The starting design is an 86-residue helical minibinder set against a PLD-like domain-containing protein from Methylophaga.

Target sequence: MSESIPTDDQTIPFDSREYASQYSIELIESARQEICFFGPELDSVLFNNQIVIDKLIAFINQSQRCGIRFLVHGTQQTTAQRHLLIPLAQRLSSKIQIHIADKQDQKSRYMYLLIDNKAFLYCPNSVRYEGIVDFDAARQVRNRKKDFEDMWSRSQFDLNTRRLQL

Starting binder sequence: SEKDAKKAEKAFSKLVKARRKLLKKPTMKNYKKAKKALKKFKKHLKKVAKDPDFPKVPLGFYQDAYKLLSKQAERLLAKIRAAEAQ

Here is the predicted structure of the unmutated complex.
């Protein structure tokens, strides 16, 4: 994944949908224990494609400990778009959880993806694919994971995606 | 305070673009543009760091981005100077 690039300072800025998609696939491929996402919606550029779905399935099948958590403001646009992630999450509900953030946690427009306790992708505005990715940032991920867990503890199951609208 | 958050986001966007140009073409001109973008981003970052209503998660990511991208710019400067000395 990073074998052809110098190993010092792995923070990579990006500013296109194509790079955001490419880096998210690489991050998911590197996952070994846990994937956590926070954002306004289940982002279509990052997750609504078959390549990502296949990588998520491969990740889940690695061990009983593997889990995926999505924390979003809502899923109305996601269900209207026939997002590929929804049927997967419904089929694998013990491994893939979708929660709706509490209202106090819905005032943001940023999104991030945390991989294990090691790697992240961050966009300060989820509709603009400008951000940073880092494949070896344990301290930063650990700090953001604390914030994610706080928000998760205040969140609720997403009733929209539990009621199949296929 | 929402105005300050938008200014920090805009400065971050300009920093990302300047850094990508510097990486793609490591020249003194592009280094100077990246340093200017870093200085502007730091100025706005200091403002939002003092804002109690600015969310902690974006602040943390911005602080990390500034530190790491600044270090990367200085490493590229050393490579630029080596190439221009030939």
């Amino acid at each position: 994944m990073s074998e052809s690039i110098p190993t010092d300072d792995q923070t990579i800025p990006f500013d296109s949908r194509e790079y955001a998609s490419q880096y998210s696939i690489e991050l998911i491929e590197s996952a070994r224990q846990e994937i956590c996402f926070f954002g306004p919606e289940l982002d279509s550029v990052l997750f609504n494609n078959q390549i990502v779905i296949d990588k998520l399935i491969a990740f889940i099948n690695q061990s009983q400990r593997c889990g995926i958590r999505f924390l979003v403001h809502g899923t109305q646009q996601t269900t209207a778009q026939r997002h590929l992630l929804i049927p997967l999450a419904q089929r694998l509900s013990s491994k893939i959880q979708i929660h709706i953030a509490d209202k106090q946690d819905q005032k943001s427009r940023y999104m991030y993806l945390l991989i294990d306790n090691k790697a992240f992708l961050y966009c300060p505005n989820s509709v603009r694919y400008e951000g940073i990715v880092d494949f070896d940032a344990a301290r930063q991920v650990r700090n953001r994971k604390k914030d994610f867990e706080d928000m998760w503890s205040r969140s609720q199951f997403d009733l929209n995606t539990r009621r199949l609208q296929l | 305070s929402e105005k300050d958050a938008k200014k920090a986001e805009k400065a971050f966007s300009k920093l990302v673009k300047a850094r990508r140009k510097l990486l793609k073409k490591p020249t003194m001109k592009n280094y100077k543009k990246a340093k200017k973008a870093l200085k502007k981003f730091k100025k706005h970052l200091k403002k939002v760091a003092k804002d109690p209503d600015f969310p902690k998660v974006p602040l943390g990511f911005y602080q990390d981005a500034y530190k790491l991208l600044s270090k990367q710019a200085e490493r590229l400067l050393a490579k630029i100077r080596a190439a221009e000395a030939q």

The binder's first helix lies along the target's Pro13 to Asp15 and the stretch from Pro124 to Ile132. Its third helix covers the target's aromatic Tyr110, Tyr112, Phe120 and Tyr122, passes Arg139 and Arg144, and reaches Asp8 and Asp9. Nothing here is measured: every structure and every effect on binding is a computed prediction.

In the first round, swapping in leucine in place of Phe12 is predicted to leave a weaker binder. The phenylalanine, on the first helix, rests against the target's Pro124, Gly131 and Ile132. With leucine, the binder cannot be placed reliably, so its new contacts are unknown. A broad ring may cover this proline and glycine surface better than a shorter, branched side chain.

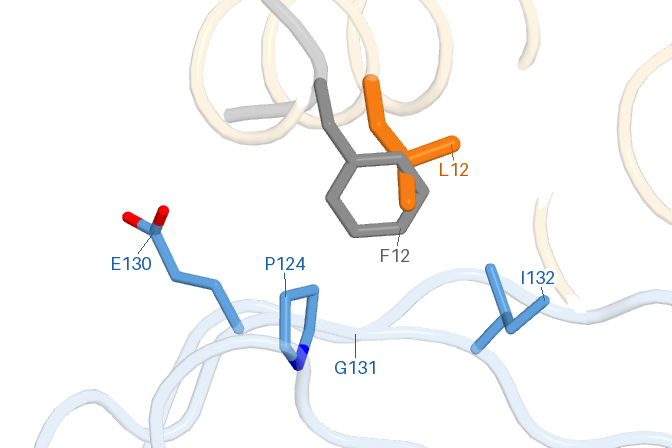
Leucine in place of Phe12 near the target's Pro124, Gly131 and Ile132, with the old side chain gray, the new one orange and target residues blue. These views use one predicted model apiece and draw its polar contacts as dashes; the text counts only contacts that most of the models share.

With tyrosine in place of Phe61, the binder is expected to grip the target less tightly. This third-helix ring sits among the target's Tyr112, Phe120, Tyr122 and Arg144. The variant yields no dependable structure of the complex, but tyrosine adds only a hydroxyl, which may be costly to bury in such nonpolar surroundings. The starting design remains the best so far.

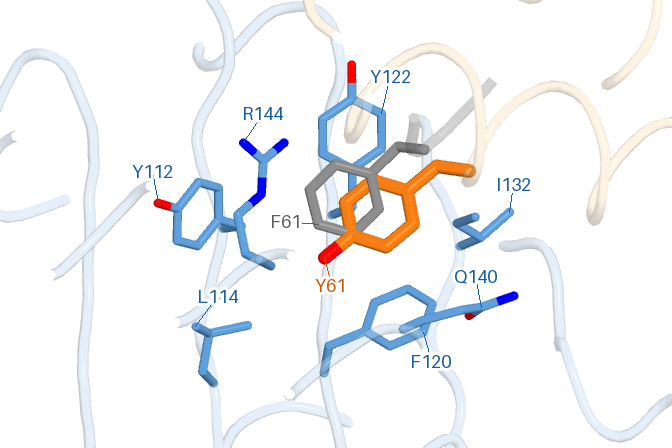
Tyrosine in place of Phe61, with the target's Tyr112, Phe120, Tyr122 and Arg144.

Asparagine in place of Pro58 greatly stabilizes the modelled complex. Like the proline, it leans on the target's Tyr110 from the start of the third helix, but its amide also makes a hydrogen bond to Tyr122 that proline cannot. That bond probably helps, although contacts shift elsewhere too: the binder's Leu68 gains the target's Phe120 and Gln140, and its Arg20 bonds to the backbone of the target's Pro13. This becomes the best design so far.

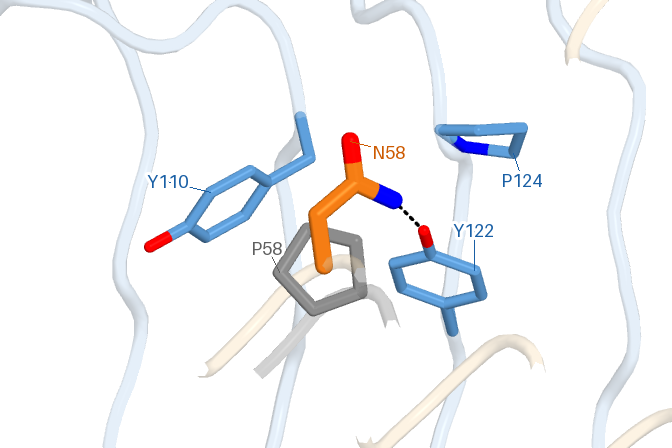
Asparagine in place of Pro58, with the target's Tyr110, Tyr122 and Pro124.

The next variant, built from that design, has isoleucine in place of Val16 and is predicted to be the weaker binder. Valine, on the first helix, touches the target's Pro13, Phe14 and Gly131. Isoleucine loses Phe14, and the binder's Arg19 comes away from the target's Pro13. The extra carbon may push the helix slightly off a close-fitting surface, and valine stays.

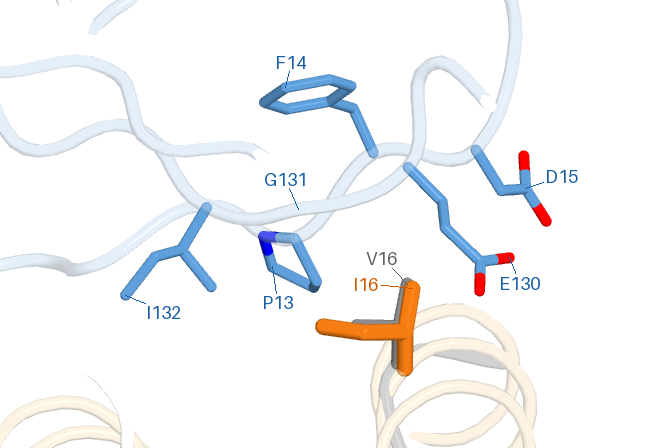
Isoleucine in place of Val16, with the target's Pro13, Phe14 and Gly131.

For the binder carrying tyrosine in place of Phe61, now alongside Asn58, the computed association is strongly disfavored relative to the best design so far. Tyrosine meets the same target residues as phenylalanine, Tyr112, Phe120, Tyr122 and Arg144, so the contacts do not explain the loss. A hydroxyl that gives up water without finding a partner is again a plausible cause.

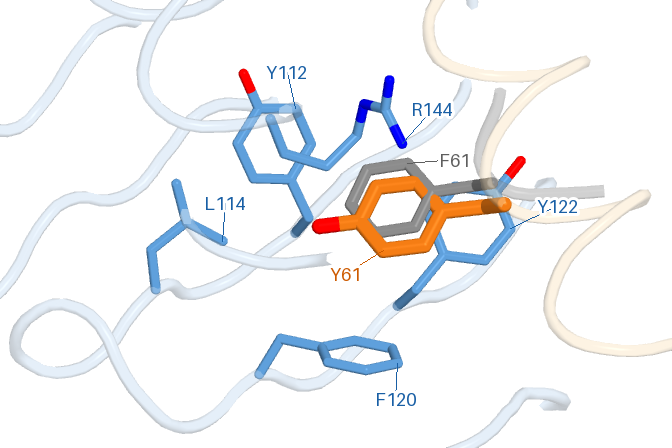
Tyrosine in place of Phe61, with the target's Tyr112, Leu114, Phe120, Tyr122 and Arg144.

As far as predicted binding goes, methionine in place of Lys17 is about neutral. The lysine, on the first helix, forms a salt bridge with the target's Glu130 but also lies near the like-charged Arg128. Methionine makes no lasting contact. Losing an attraction and a repulsion together may roughly cancel, and the swap is not kept.

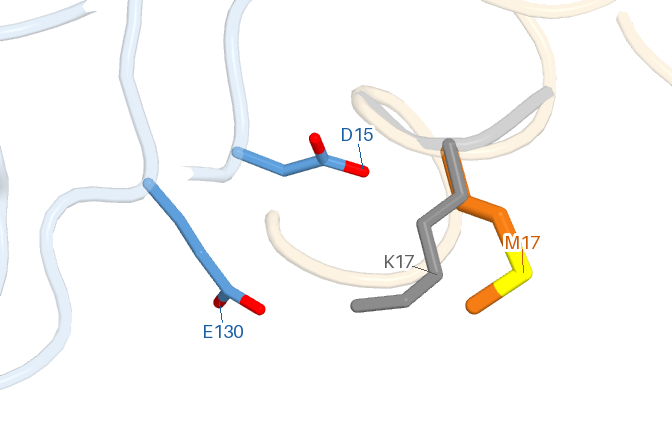
Methionine in place of Lys17, with the target's Asp15 and Glu130.

Swapping in glutamate in place of Lys67 is expected to make a stronger binder. The lysine, on the third helix, has no stable partner in the best design so far, and in the starting design it lies near the target's positive Arg139. Glutamate forms a salt bridge with that arginine, the likeliest source of the gain. The binder's Val57 also reaches the target's Met151, and the backbone of its Gly60 bonds to the target's Arg144. Glu67 is carried forward with Asn58.

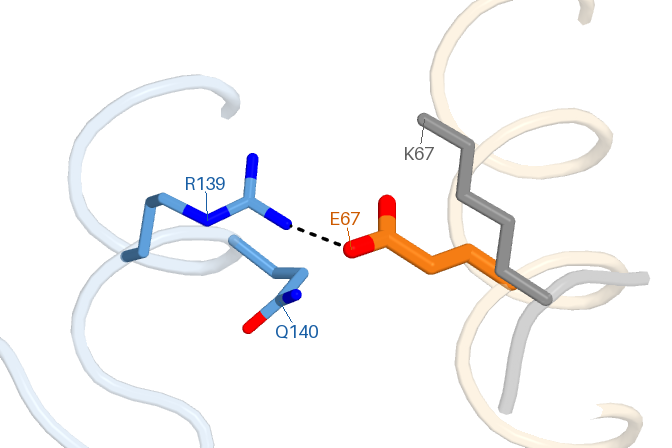
Glutamate in place of Lys67, with the target's Arg139 and Gln140.

The form with isoleucine in place of Leu68 is predicted to grip the target far less tightly. From the third helix, leucine spans the target's Thr11, Phe120 and Gln140, whereas isoleucine retains only Thr11. The contacts that Val57 and Gly60 of the binder just gained also disappear. The two side chains are equal in size, so shape probably matters: isoleucine branches next to the backbone and seems unable to fill the same space. Leucine stays.

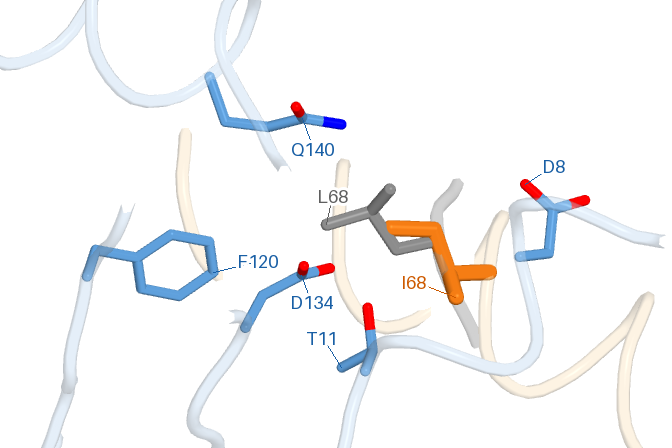
Isoleucine in place of Leu68, with the target's Thr11, Phe120 and Gln140.

Tryptophan in place of Phe61 leaves the stability of the modelled complex essentially unchanged. The larger ring keeps the target's Tyr112, Phe120, Tyr122 and Arg144 and adds Leu114, while the binder's Val57 loses the target's Tyr112. The pocket appears to have room, which suggests that tyrosine's trouble lies in its hydroxyl more than its bulk. Phenylalanine is retained.

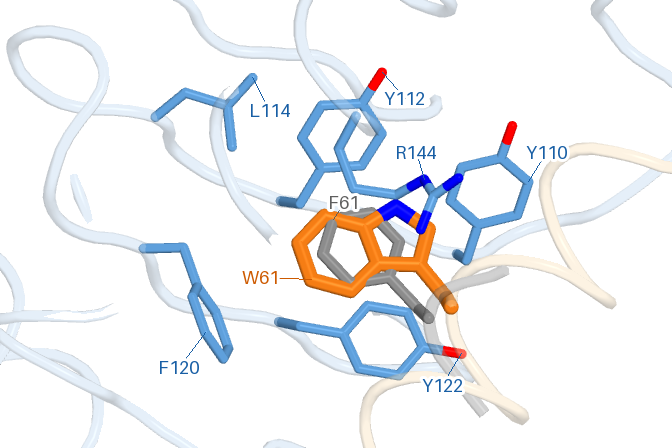
Tryptophan in place of Phe61, with the target's Tyr112, Leu114, Phe120, Tyr122 and Arg144.

A variant with valine in place of Gln72 is computed to be neither stronger nor weaker than the best design so far. The glutamine, on the third helix, lies against the target's Thr11 and makes hydrogen bonds to its backbone and side chain. Valine keeps only the nonpolar contact. Those bonds may be worth little more than the bonds to water they replace. The swap is set aside.

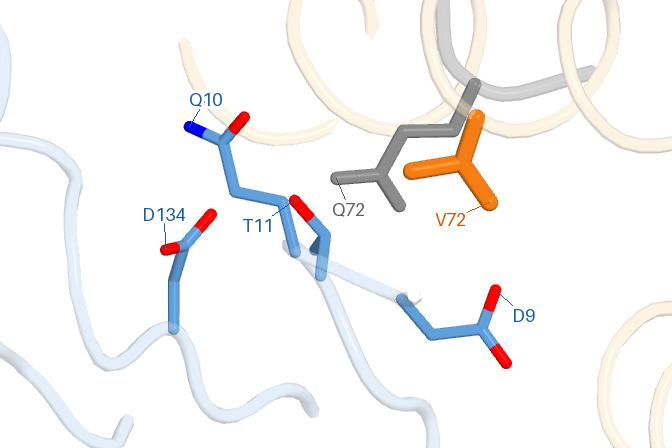
Valine in place of Gln72, with the target's Asp9, Gln10 and Thr11.

With histidine in place of Tyr62, the predicted association is on par with that of the best design so far. Both rings pack from the third helix against the target's Tyr122 and Pro124, and histidine adds a hydrogen bond to Tyr122. That bond may offset the smaller ring's reduced surface. Tyrosine stays.

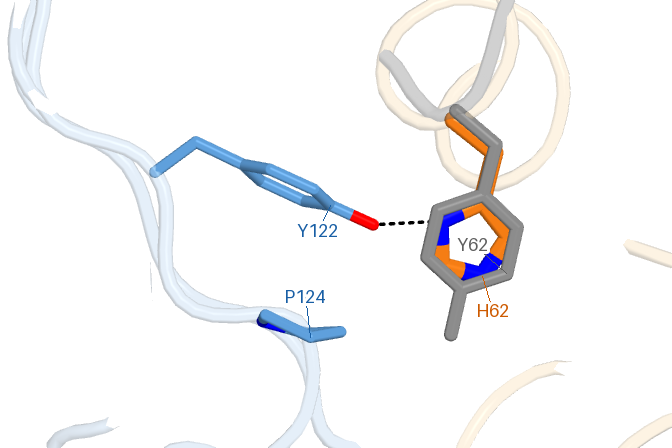
Histidine in place of Tyr62, with the target's Tyr122 and Pro124.

For computed binding, glycine in place of Pro26 is also neutral. Neither residue holds a contact with the target from this loop after the first helix, which fits the result. A salt bridge appears between the binder's distant Arg75 and the target's Asp9, with no evident benefit, and the swap is dropped.

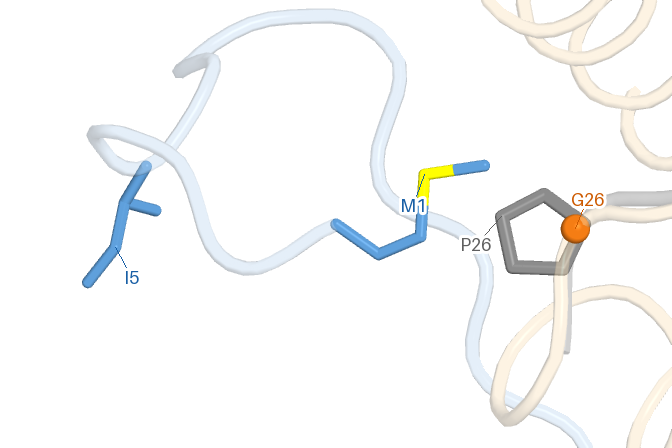
Glycine in place of Pro26, with the target's Met1 and Ile5.

Swapping in both isoleucine in place of Val57 and phenylalanine in place of Leu69 is predicted to leave a much weaker binder. Ile57 touches the same target residues as valine, Tyr110, Tyr112, Asp147 and Met151, while Phe69 adds Ile132 to an existing contact with Thr11. However, the binder's Gly60, Glu67 and Leu68 lose the target's Arg144, Arg139 and Phe120, respectively. Added bulk may shift the third helix, but the round cannot show which swap is responsible. Neither is kept.

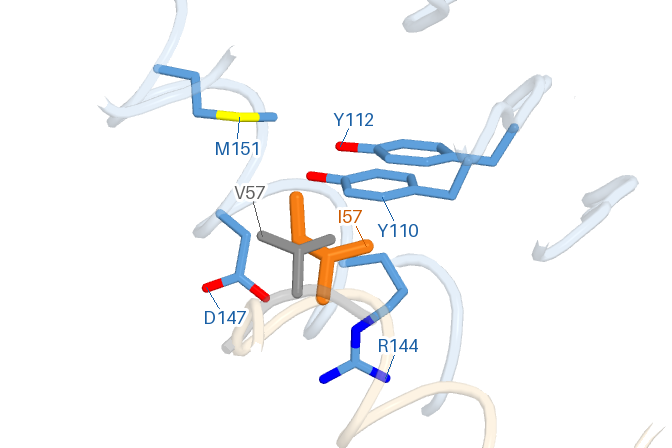
Isoleucine in place of Val57, with the target's Tyr110, Tyr112, Asp147 and Met151.

With phenylalanine in place of Glu9 and leucine in place of Phe12, the binder is expected to grip the target far less tightly. Phe9 trades glutamate's hydrogen bond to the target's Asn125 for packing against Pro124, Asn125 and Arg128. Leu12 keeps the target's Pro124 but loses Tyr122 and Gly131. Leucine is already unfavorable alone in the starting design, so it probably contributes, while the effect of Phe9 remains unknown. Both swaps are discarded.

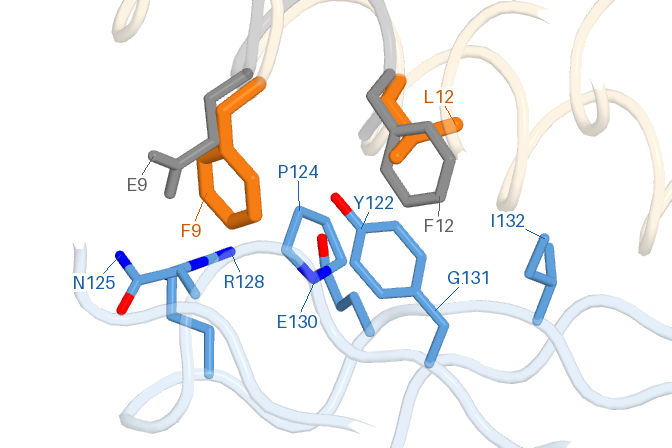
Phenylalanine in place of Glu9 and leucine in place of Phe12, with the target's Tyr122, Pro124, Asn125, Arg128 and Gly131.

Together, glutamine in place of Arg19 and leucine in place of Phe61 stabilize the modelled complex. Gln19 rests on the target's Pro13 as arginine does, but without the charge. Leu61 keeps the target's Tyr112, Phe120, Tyr122 and Arg144 and adds Tyr110. The binder's Ala65 now meets the target's Tyr122, and its Arg20 and Leu23 reach the target's Ile5. A smaller nonpolar side chain may let the third helix settle closer, though neither swap is tested alone. Both join the best design so far.

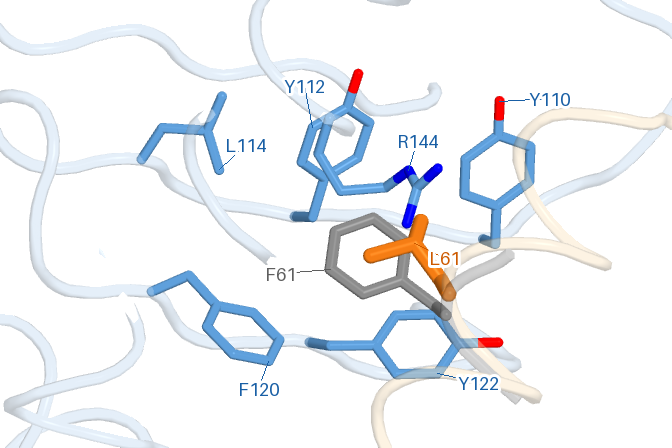
Leucine in place of Phe61, with the target's Tyr110, Tyr112, Phe120, Tyr122 and Arg144.

Built from that design, a variant with tryptophan in place of Leu23 and lysine in place of Arg75 is predicted to be neither stronger nor weaker. On the first helix, Trp23 exchanges leucine's contact with the target's Ile5 for Ile12 and Pro13. On the third, Lys75 still touches the target's Asp9 but lacks arginine's salt bridge. The effects may be small or may cancel, and neither swap is adopted.

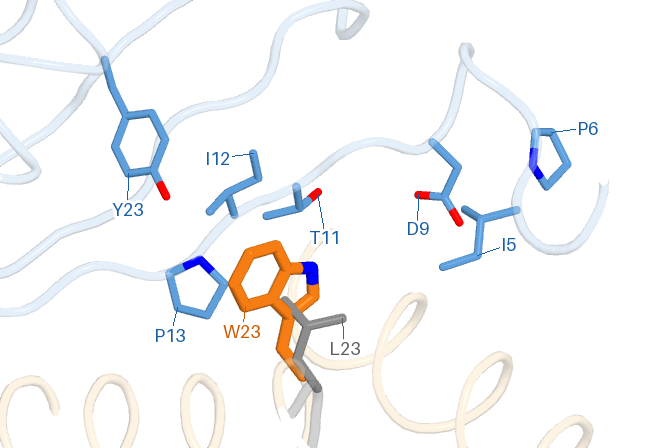
Tryptophan in place of Leu23, with the target's Ile5, Ile12 and Pro13.

For the binder carrying serine in place of Gly60, the computed association matches that of the best design so far. Glycine's backbone makes a hydrogen bond to the target's Arg144, whereas serine only grazes Arg144 and Asp147, and the binder's Leu61 loses the target's Phe120. The contacts do not explain why these losses cost so little. Glycine stays.

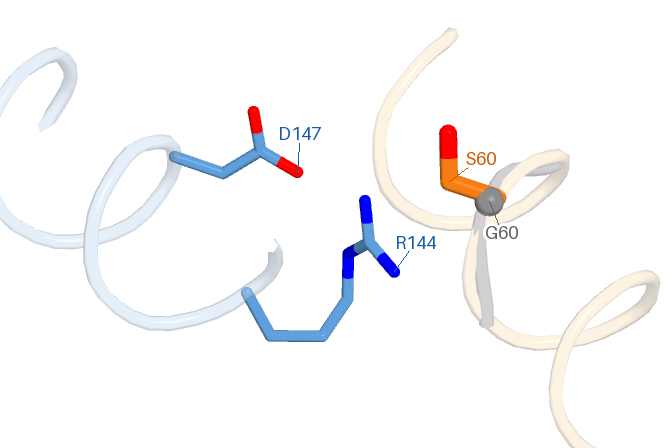
Serine in place of Gly60, with the target's Arg144 and Asp147.

As far as predicted binding goes, valine in place of Arg20 is neutral. The arginine stretches from the first helix across the target's Ile5, Pro13, Phe14, Asp15 and Tyr19, with a salt bridge to Asp15 and a hydrogen bond to the Pro13 backbone. Valine retains just the packing on Pro13 and Phe14, while the binder's Val16 gains the target's Phe14 and Gly131. That packing may compensate, or the polar contacts may be worth little. Arginine is retained.

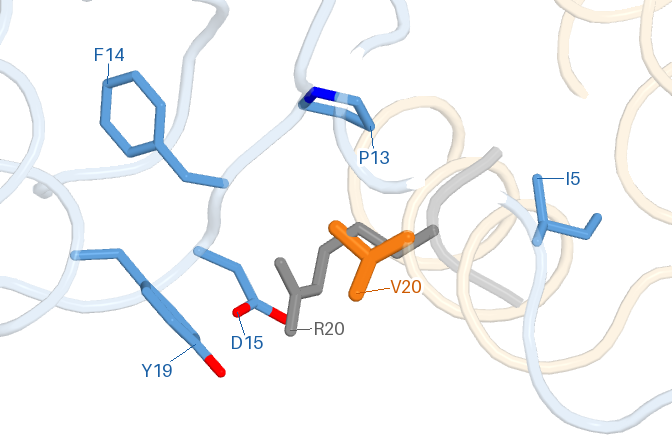
Valine in place of Arg20, with the target's Ile5, Pro13, Phe14, Asp15 and Tyr19.

The best design overall carries Gln19, Asn58, Leu61 and Glu67. It is predicted to bind far better than the starting design, and its interface is modelled with confidence.

Final binder sequence: SEKDAKKAEKAFSKLVKAQRKLLKKPTMKNYKKAKKALKKFKKHLKKVAKDPDFPKVNLGLYQDAYELLSKQAERLLAKIRAAEAQ

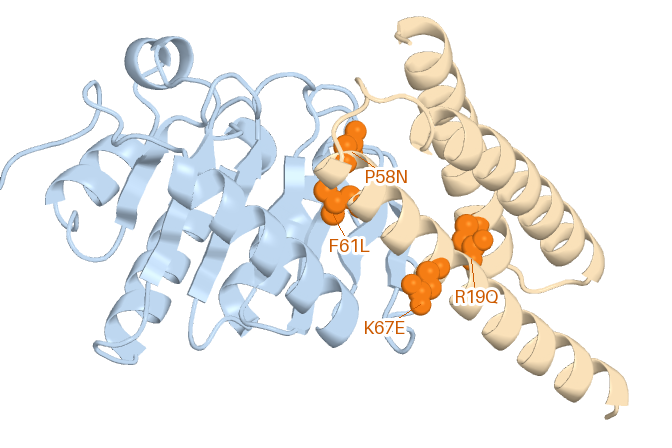
The whole final complex, with the target pale blue, the binder pale orange and the side chains that differ from the start as orange spheres.

Against this target, the predictions favor a third helix fitted closely to the aromatic patch of Tyr110, Tyr112, Phe120 and Tyr122. On the binder, they favor asparagine at 58 to bond with the target's Tyr122, leucine at 68 to reach the target's Phe120 and Gln140, and glutamate at 67 facing the target's Arg139. Position 61 suits a hydrophobic side chain without a hydroxyl: phenylalanine and tryptophan are comparable, and leucine is favored in company with Gln19. On the first helix, the preference is for phenylalanine at 12, over the target's Pro124 and Gly131, and a compact valine at 16.

Binder positions 17, 20, 26, 60, 62 and 72 each tolerate the one alternative tried, even where a salt bridge or hydrogen bond is lost. The predictions argue against tyrosine at 61, leucine at 12, isoleucine at 16 or 68, and enlarging 57 and 69 together, so even conservative swaps call for care where the binder packs closely against the target.